# Reading a minibinder interface around a methionine

A methionine lies at the heart of this site on a MobA-like NTP transferase domain-containing protein from Actinomycetes, with several prolines, a histidine and charged side chains nearby. A 63-residue helical minibinder was varied against it. All structures and effects described here were predicted by computation, and none was checked by experiment.

Target sequence: MRRLNSTVVVVVGERAAEVVGSLGSLHNVRAVVRGDRDPAEVTEVVRRSGAMYVVHDADPLAEVARTWEAFFDGDEPTGGLEVAIERALSDLRADRAILPDYYVVLDPEDLPPTRRHWWMGVMAAAAPVRVVPAKASAPDVAEALSGLSAGRWWPQDLASWLRALPRTVPDQPLLT

Starting binder: MLSREERKERKKELRKRERELREEQDREMIELLYNGEKVNEEEFEEVMDRYDKKLEELKKEYR

This is the structural model for those sequences.
Amino acid sequence: MRRLNSTVVVVVGERAAEVVGSLGSLHNVRAVVRGDRDPAEVTEVVRRSGAMYVVHDADPLAEVARTWEAFFDGDEPTGGLEVAIERALSDLRADRAILPDYYVVLDPEDLPPTRRHWWMGVMAAAAPVRVVPAKASAPDVAEALSGLSAGRWWPQDLASWLRALPRTVPDQPLLT
Amino acid sequence: MLSREERKERKKELRKRERELREEQDREMIELLYNGEKVNEEEFEEVMDRYDKKLEELKKEYR
């Protein structure tokens, strides 16, 4: 089924749900706060929306990001990142998840260093025009939305790019 | 030839210095991304290339 011409935006950061919830009063924006819902339920709301912007906080790559952080910090159990990657790819293939057109990253300067590097050194390196910093406020995010252009640009071979993440972490912990 | 303990300590030092470089790179990337509509692809590539080179030079110090 062809998706409507909505621009899909995922908001990330500590206050993402609060900020997304505050966007609900804007015309042309469908704001969806995940709460306790299954991410697939959020995906269905996104898929059916006719709004110009669909903005939500259910990052389809959230598990990959968390396990990548643990891997980068040397805390991740063997194989955990690889499992997260394959789950994300399975969800995307099965339409239980939709990659956003853009990520809005709230207050990236205030993120923990490893989380900040995920957005600024990994995601932005792959798709810099798709990673948009903003202050954690509805007005600042609304302004960022107004500046977004049409189109999408992700690594052409997403599966290969995701599967390479364990090999591209430069300061992996030493094994004794 | 370095001892096992000396090699372990050098690798910890390298990891610390790599993290410091990544933090510097990330701060520059944040500034570019806040100006993203005004910043062209070459400026992103320049930052990434410059820090890739710094990292490679750093790794050579610990070989």

At the start, the binder's first helix laid Asp26, Met29, Ile30 and Leu33 against the target's Met120, while its second helix contributed Phe44 and Met48 to the interface. Each variant was made from the working design, the best one up to that point. Below, residues numbered up to 63 belong to the binder, and all higher numbers belong to the target.

## The middle of the first helix

I30V was predicted to weaken binding greatly. The binder's Ile30 had nestled against the target's Pro108, Glu109, Arg116 and Met120, and with valine no reliable bound arrangement emerged. Valine is only one carbon smaller, which suggests that this spot needed to be filled closely.

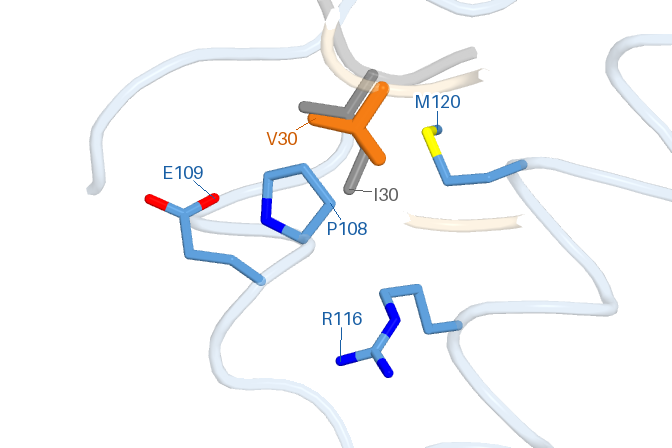
I30V beside target Pro108, Glu109, Arg116 and Met120, with the old side chain in gray, the new one in orange and target residues in blue. Here and below, any dashes link polar atoms that lie close in one sampled model; the text follows the consensus of the predictions, so the two can differ.

R27Y was predicted to strengthen binding. Arg27 had found no lasting partner, whereas tyrosine lay against the target's Glu109 and Arg116, hydrogen bonding to the backbone of the former and also to the latter. The binder's Glu23 traded its contact with Pro113 for a salt bridge to Arg116. A neutral ring with a hydroxyl probably suited the neighborhood of Arg116 better than another positive charge. R27Y entered the working design.

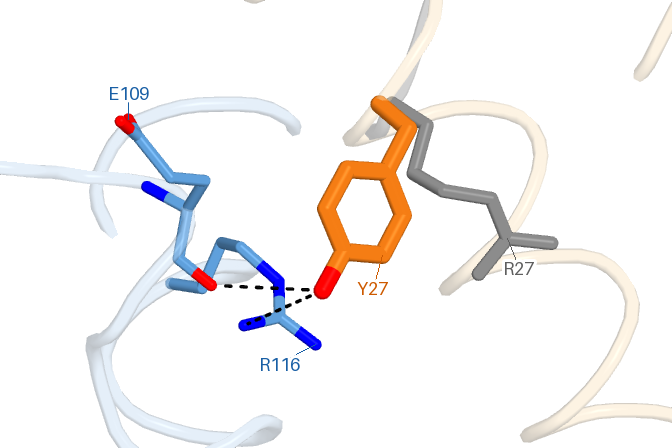
R27Y with target Glu109 and Arg116.

M29I left predicted binding about the same and was not kept. Isoleucine touched the target's Met120 as methionine had, so either hydrophobic side chain seemed adequate, although a few contacts shifted elsewhere.

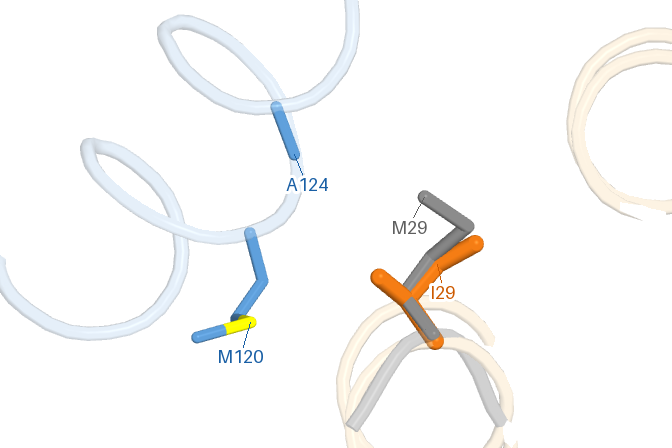
M29I with target Met120 and Ala124.

With R22K+E23R+L33F, predicted binding was much weaker. Arg22 had touched the target's His117, Glu23 had paired with Arg116, and Leu33 had rested on Met120, Pro128 and Pro133. The variant could not be placed with confidence. Reversing the charge beside Arg116 may have contributed, but the three effects could not be separated here.

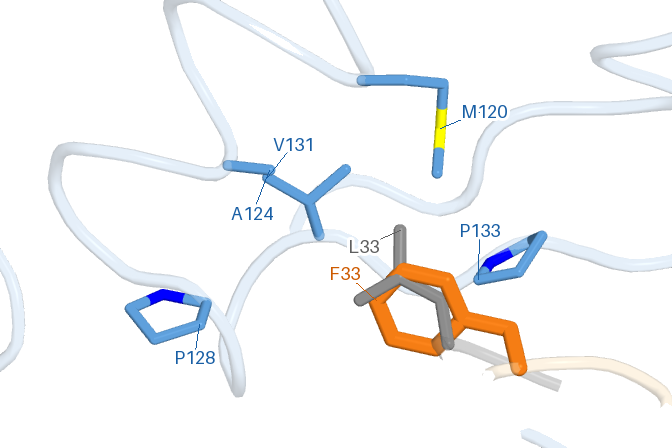
L33F with target Met120, Ala124, Pro128, Val131 and Pro133.

## The second helix

M48N was predicted to be tolerated. Met48 had leaned on the target's Ala125, which the shorter, polar asparagine only grazed. That methionine contact apparently contributed little, and the working design stayed as it was.

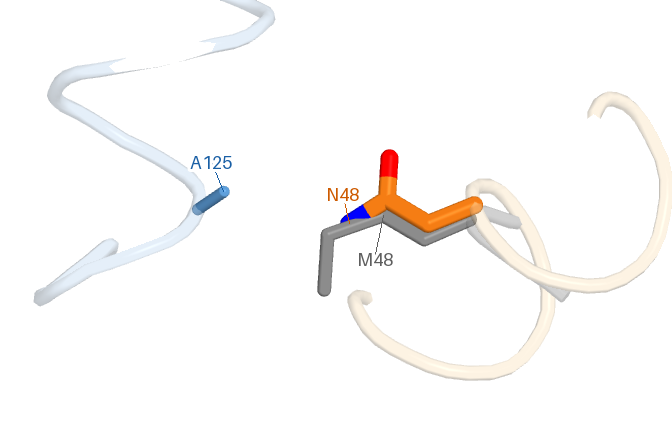
M48N with target Ala125.

E43K made no appreciable difference to predicted binding and was not retained. Neither glutamate nor lysine engaged the target consistently, which probably explains why a full charge reversal mattered so little.

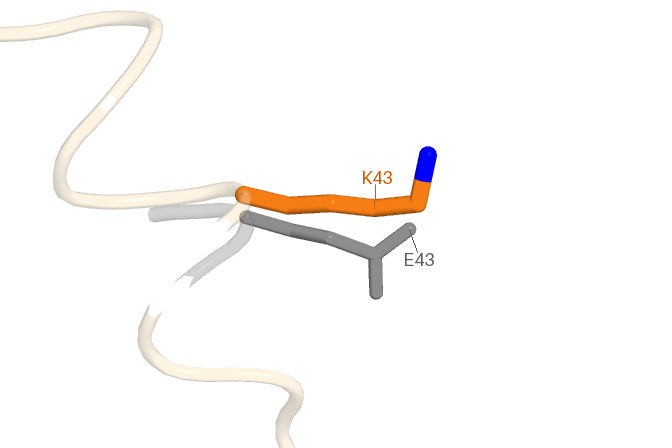
E43K, with no target residue near enough to be drawn.

## Along the first helix, from Phe72 to Pro133 of the target

K8E+R19H+D26S was predicted to be very damaging. Position 8 had no stable contact before or after. His19 still touched the target's Phe72 but lacked arginine's hydrogen bond to that residue's backbone and its salt bridge to Asp73. Ser26 hydrogen bonded to Arg116, giving up aspartate's hydrogen bond and packing with His117, and the binder's Tyr27 lost its bond to the Glu109 backbone. These polar losses plausibly added up, though no single mutation could be blamed.

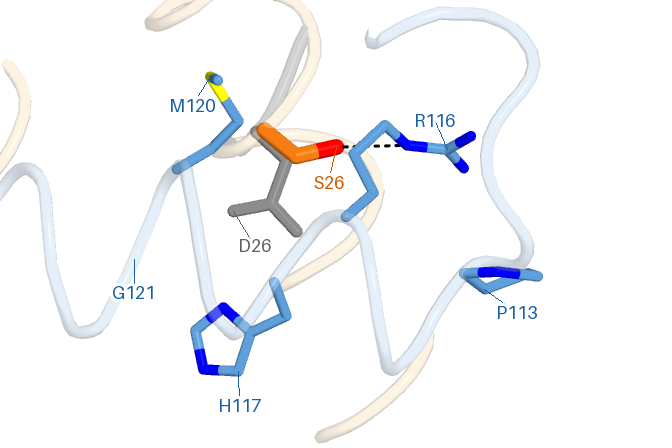
D26S with target Pro113, Arg116, His117, Met120 and Gly121.

K8Q was predicted to be neutral and was left behind. Glutamine, like lysine, formed no persistent contact from this early part of the helix. Elsewhere, the binder's Arg15 gained a hydrogen bond to Gln172 and Asp26 stopped touching Arg116, with no evident net effect.

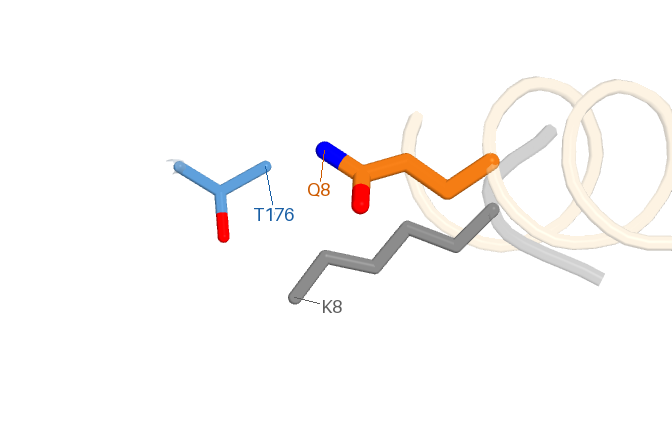
K8Q with target Thr176.

D26L made predicted binding far weaker. Asp26 had sat against the target's Arg116, His117 and Met120 and hydrogen bonded to His117; with leucine, no dependable complex was found. Leucine branches much as aspartate does, but its side chain cannot hydrogen bond, a likely handicap beside a histidine and an arginine.

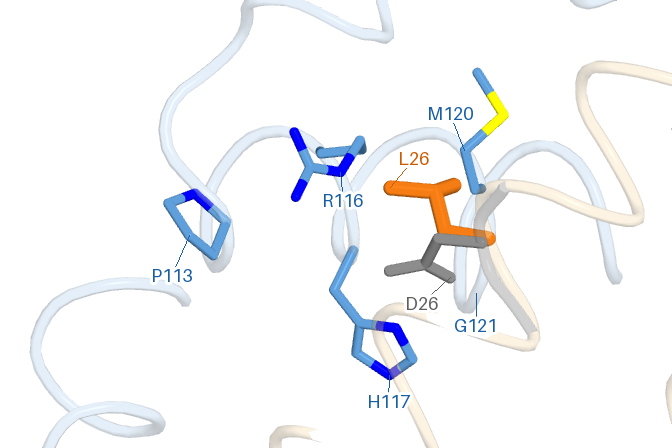
D26L, laid onto the earlier design's pose, with target Pro113, Arg116, His117, Met120 and Gly121.

L33V was predicted to weaken binding sharply. Leu33 had spanned the target's Met120, Pro128 and Pro133, while valine reached only Pro133. The binder's Tyr34 picked up contacts with Glu109 and Lys135, but Tyr27 lost its hydrogen bond to the Glu109 backbone. Valine appeared too short to cover this hydrophobic patch.

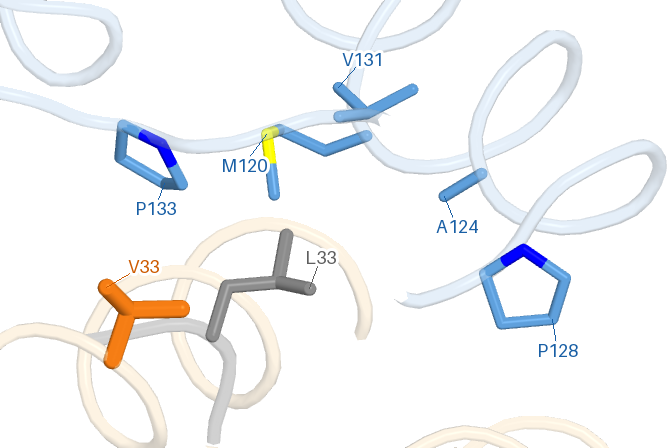
L33V with target Met120, Ala124, Pro128, Val131 and Pro133.

For Y27K, predicted binding was weaker. Lysine kept none of tyrosine's contacts with the target's Glu109 and Arg116, and the salt bridge from the binder's Glu23 to Arg116 disappeared. This echoed the original arginine: a flexible positive side chain seemed unable to settle where the ring had.

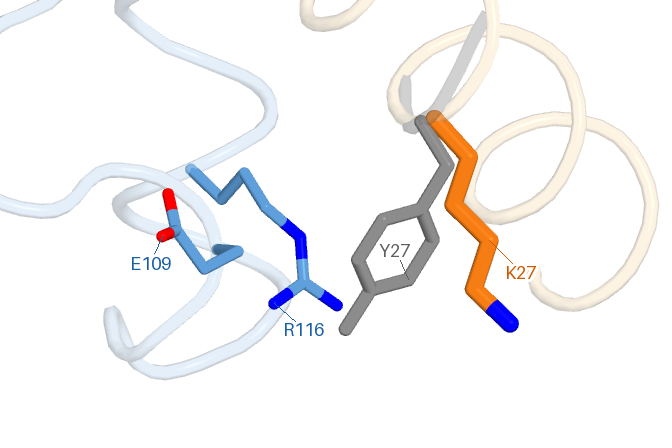
Y27K with target Glu109 and Arg116.

L33F, now on its own, was predicted to be damaging. Phenylalanine touched the target's Val132 and Pro133 but left Met120 and Pro128, and the binder's Met29 also lost Met120. The ring was probably too bulky to sit as leucine did. The loss was smaller than with R22K+E23R+L33F, implying that one or both of the other mutations had added to the harm there.

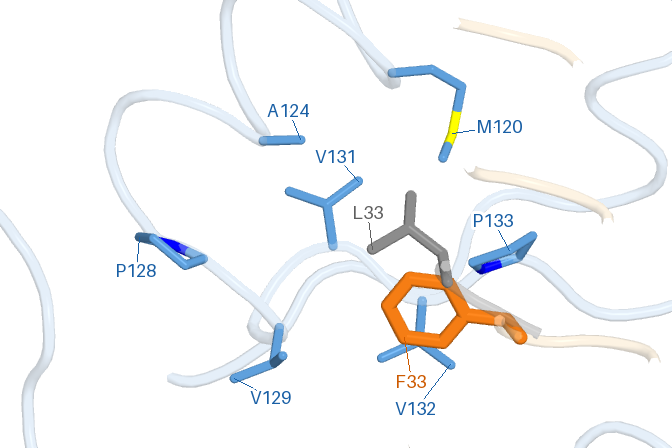
L33F with target Met120, Ala124, Pro128, Val129, Val131, Val132 and Pro133.

L33R was predicted to weaken binding. Arginine hydrogen bonded to the backbone of the target's Val129 and lay along Val129, Val132 and Pro133, while the binder's Tyr27 and Ile30 each lost an interaction with Glu109. Like valine and phenylalanine, it gave up Met120 and Pro128, suggesting that those contacts were worth more than the new ones.

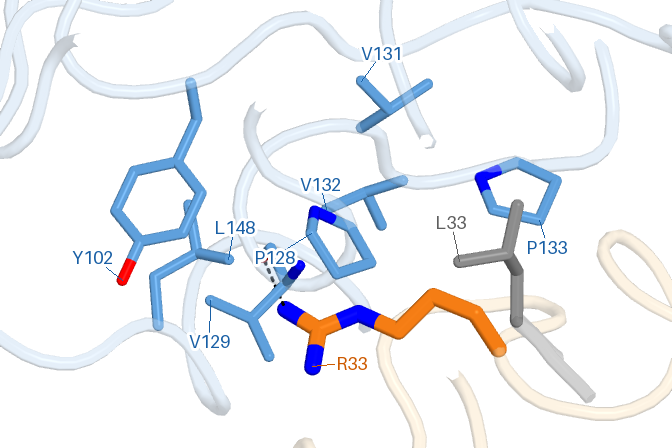
L33R with target Tyr102, Pro128, Val129, Val131, Val132, Pro133 and Leu148.

## Around the target's His117 and out to the flanks

D26K+Y34A+F44M was predicted to be severely damaging. Asp26 had bonded to the target's His117, Tyr34 had touched Pro133, and Phe44 had rested on Pro128. The variant had no trustworthy placement. A positive charge near Arg116 and the removal of two rings from proline surfaces were all plausible causes.

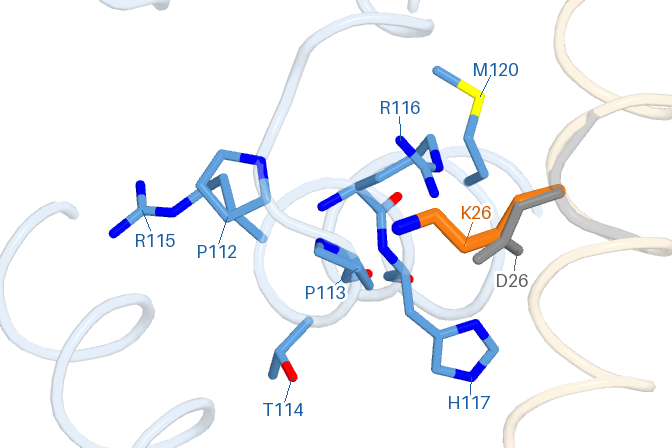
D26K, laid onto the earlier design's pose, with target residues including Pro113, Arg116, His117 and Met120.

R22K gave weaker predicted binding. Arg22 had touched only the target's His117, whereas lysine kept the charge and reached Phe72 and Pro170 as well. The contacts did not explain this loss.

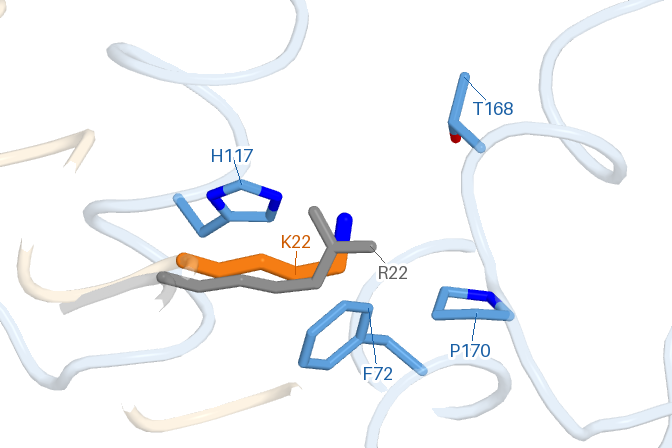
R22K with target Phe72, His117, Thr168 and Pro170.

With I30F+L33T+M48I, binding was predicted to be far weaker. Ile30 and Leu33 had both met the target's Met120, and Met48 had met Ala125, but no convincing binding mode remained. Crowding at position 30 and a short, polar side chain at 33 were reasonable suspects, although none of these mutations was tried alone.

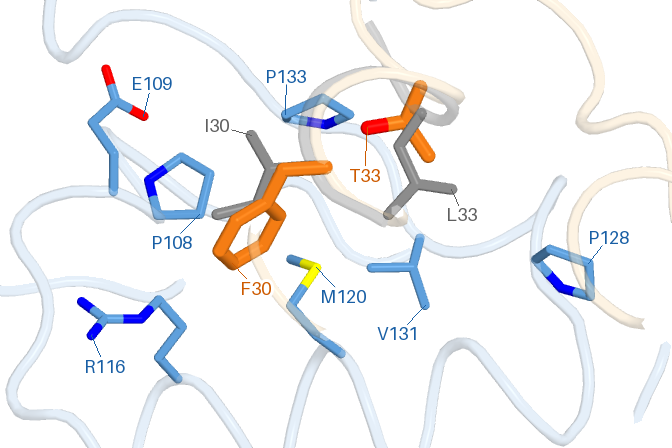
I30F and L33T, laid onto the earlier design's pose, with target Pro108, Glu109, Arg116, Met120, Pro128, Val131 and Pro133.

D26F was predicted to weaken binding drastically. A large nonpolar ring replaced the carboxylate that had bonded to the target's His117, and the binder's position became uncertain. Together with D26L, this suggested that the spot needed aspartate's compact shape, its charge or its hydrogen bond.

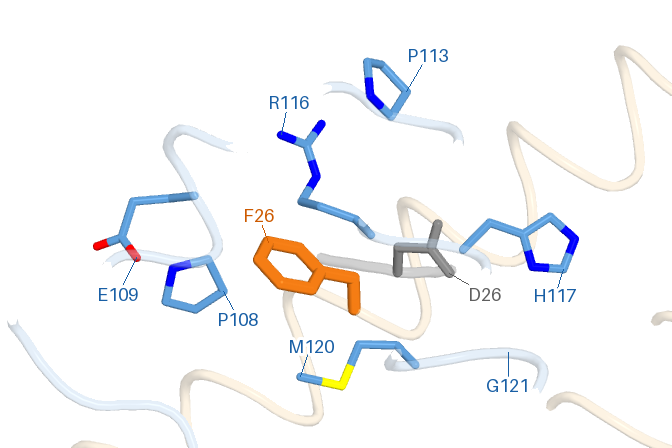
D26F with target Pro108, Glu109, Pro113, Arg116, His117, Met120 and Gly121.

R19L+R22Y+M48F was predicted to be advantageous, and all three mutations joined the working design. Leu19 stayed against the target's Phe72 without arginine's backbone hydrogen bond or its salt bridge to Asp73. Tyr22 added Phe72 and Pro170 to the His117 contact, and Phe48 covered Ala124 as well as Ala125. The binder's Arg15 gained Pro173, and Glu18 no longer sat near the like-charged Asp171.

Broader nonpolar packing may have outweighed the polar losses, but the credit belonged to the set. Lys22 had reached the same target residues as Tyr22 with a poorer result, so a side chain's partners alone did not reveal how well it fitted.

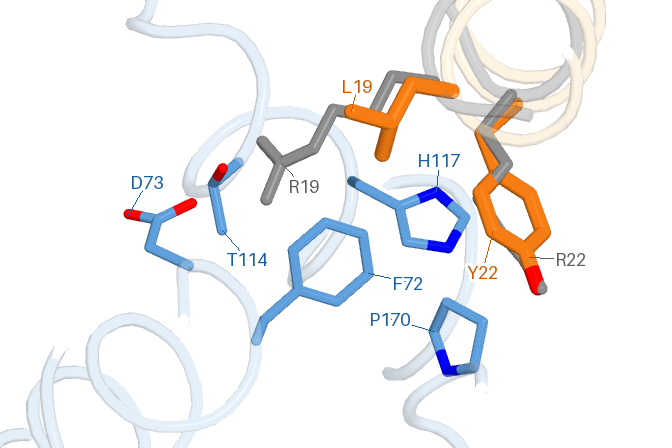
R22Y and R19L with target Phe72, Asp73, Thr114, His117 and Pro170.

E13L was predicted to be tolerated, without a gain, and was not carried forward. Neither side chain held a contact with the target from this first-helix position, and a new touch between the binder's Arg15 and Phe72 made no evident difference.

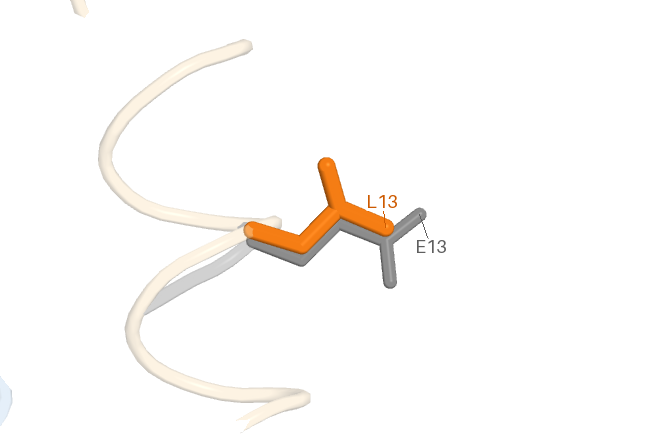
E13L, with no target residue near enough to be drawn.

## The interface as a whole

The best design overall carried R19L+R22Y+R27Y+M48F. Its predicted binding was much stronger than that of the starting design, and its interface was modelled with confidence.

Final binder: MLSREERKERKKELRKRELELYEEQDYEMIELLYNGEKVNEEEFEEVFDRYDKKLEELKKEYR

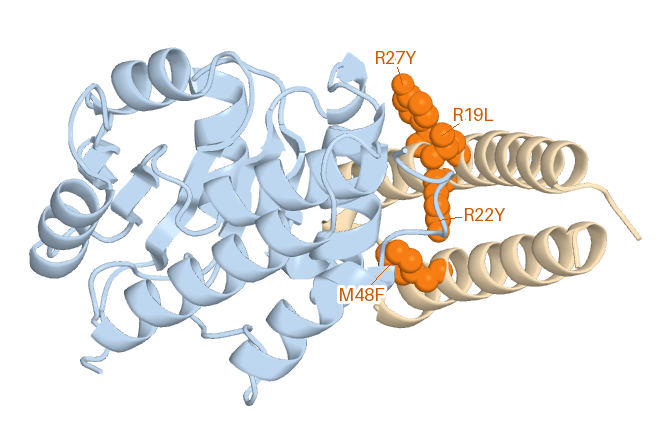
The final complex, with the target in pale blue, the binder in pale orange and the side chains that differ from the start as orange spheres.

The predictions favored a closely fitted core of Asp26, Ile30 and Leu33 around the target's Met120. Aspartate supplied a small polar partner for His117, isoleucine filled the space by Pro108, and leucine bridged to Pro128 and Pro133. Beside this core they favored tyrosine at 27 against Glu109 and Arg116, accompanied by a salt bridge from Glu23. On the flanks they favored Leu19, Tyr22 and Phe48 as a group, presenting nonpolar surface to Phe72, Pro170, Ala124 and Ala125.

Binder positions 8, 13, 29 and 43 accepted the single mutations tried. The predictions argued against shortening Ile30, putting a hydrophobic side chain at 26, replacing Leu33 with a smaller, aromatic or positive residue, placing a positive charge at 27, or using lysine at 22.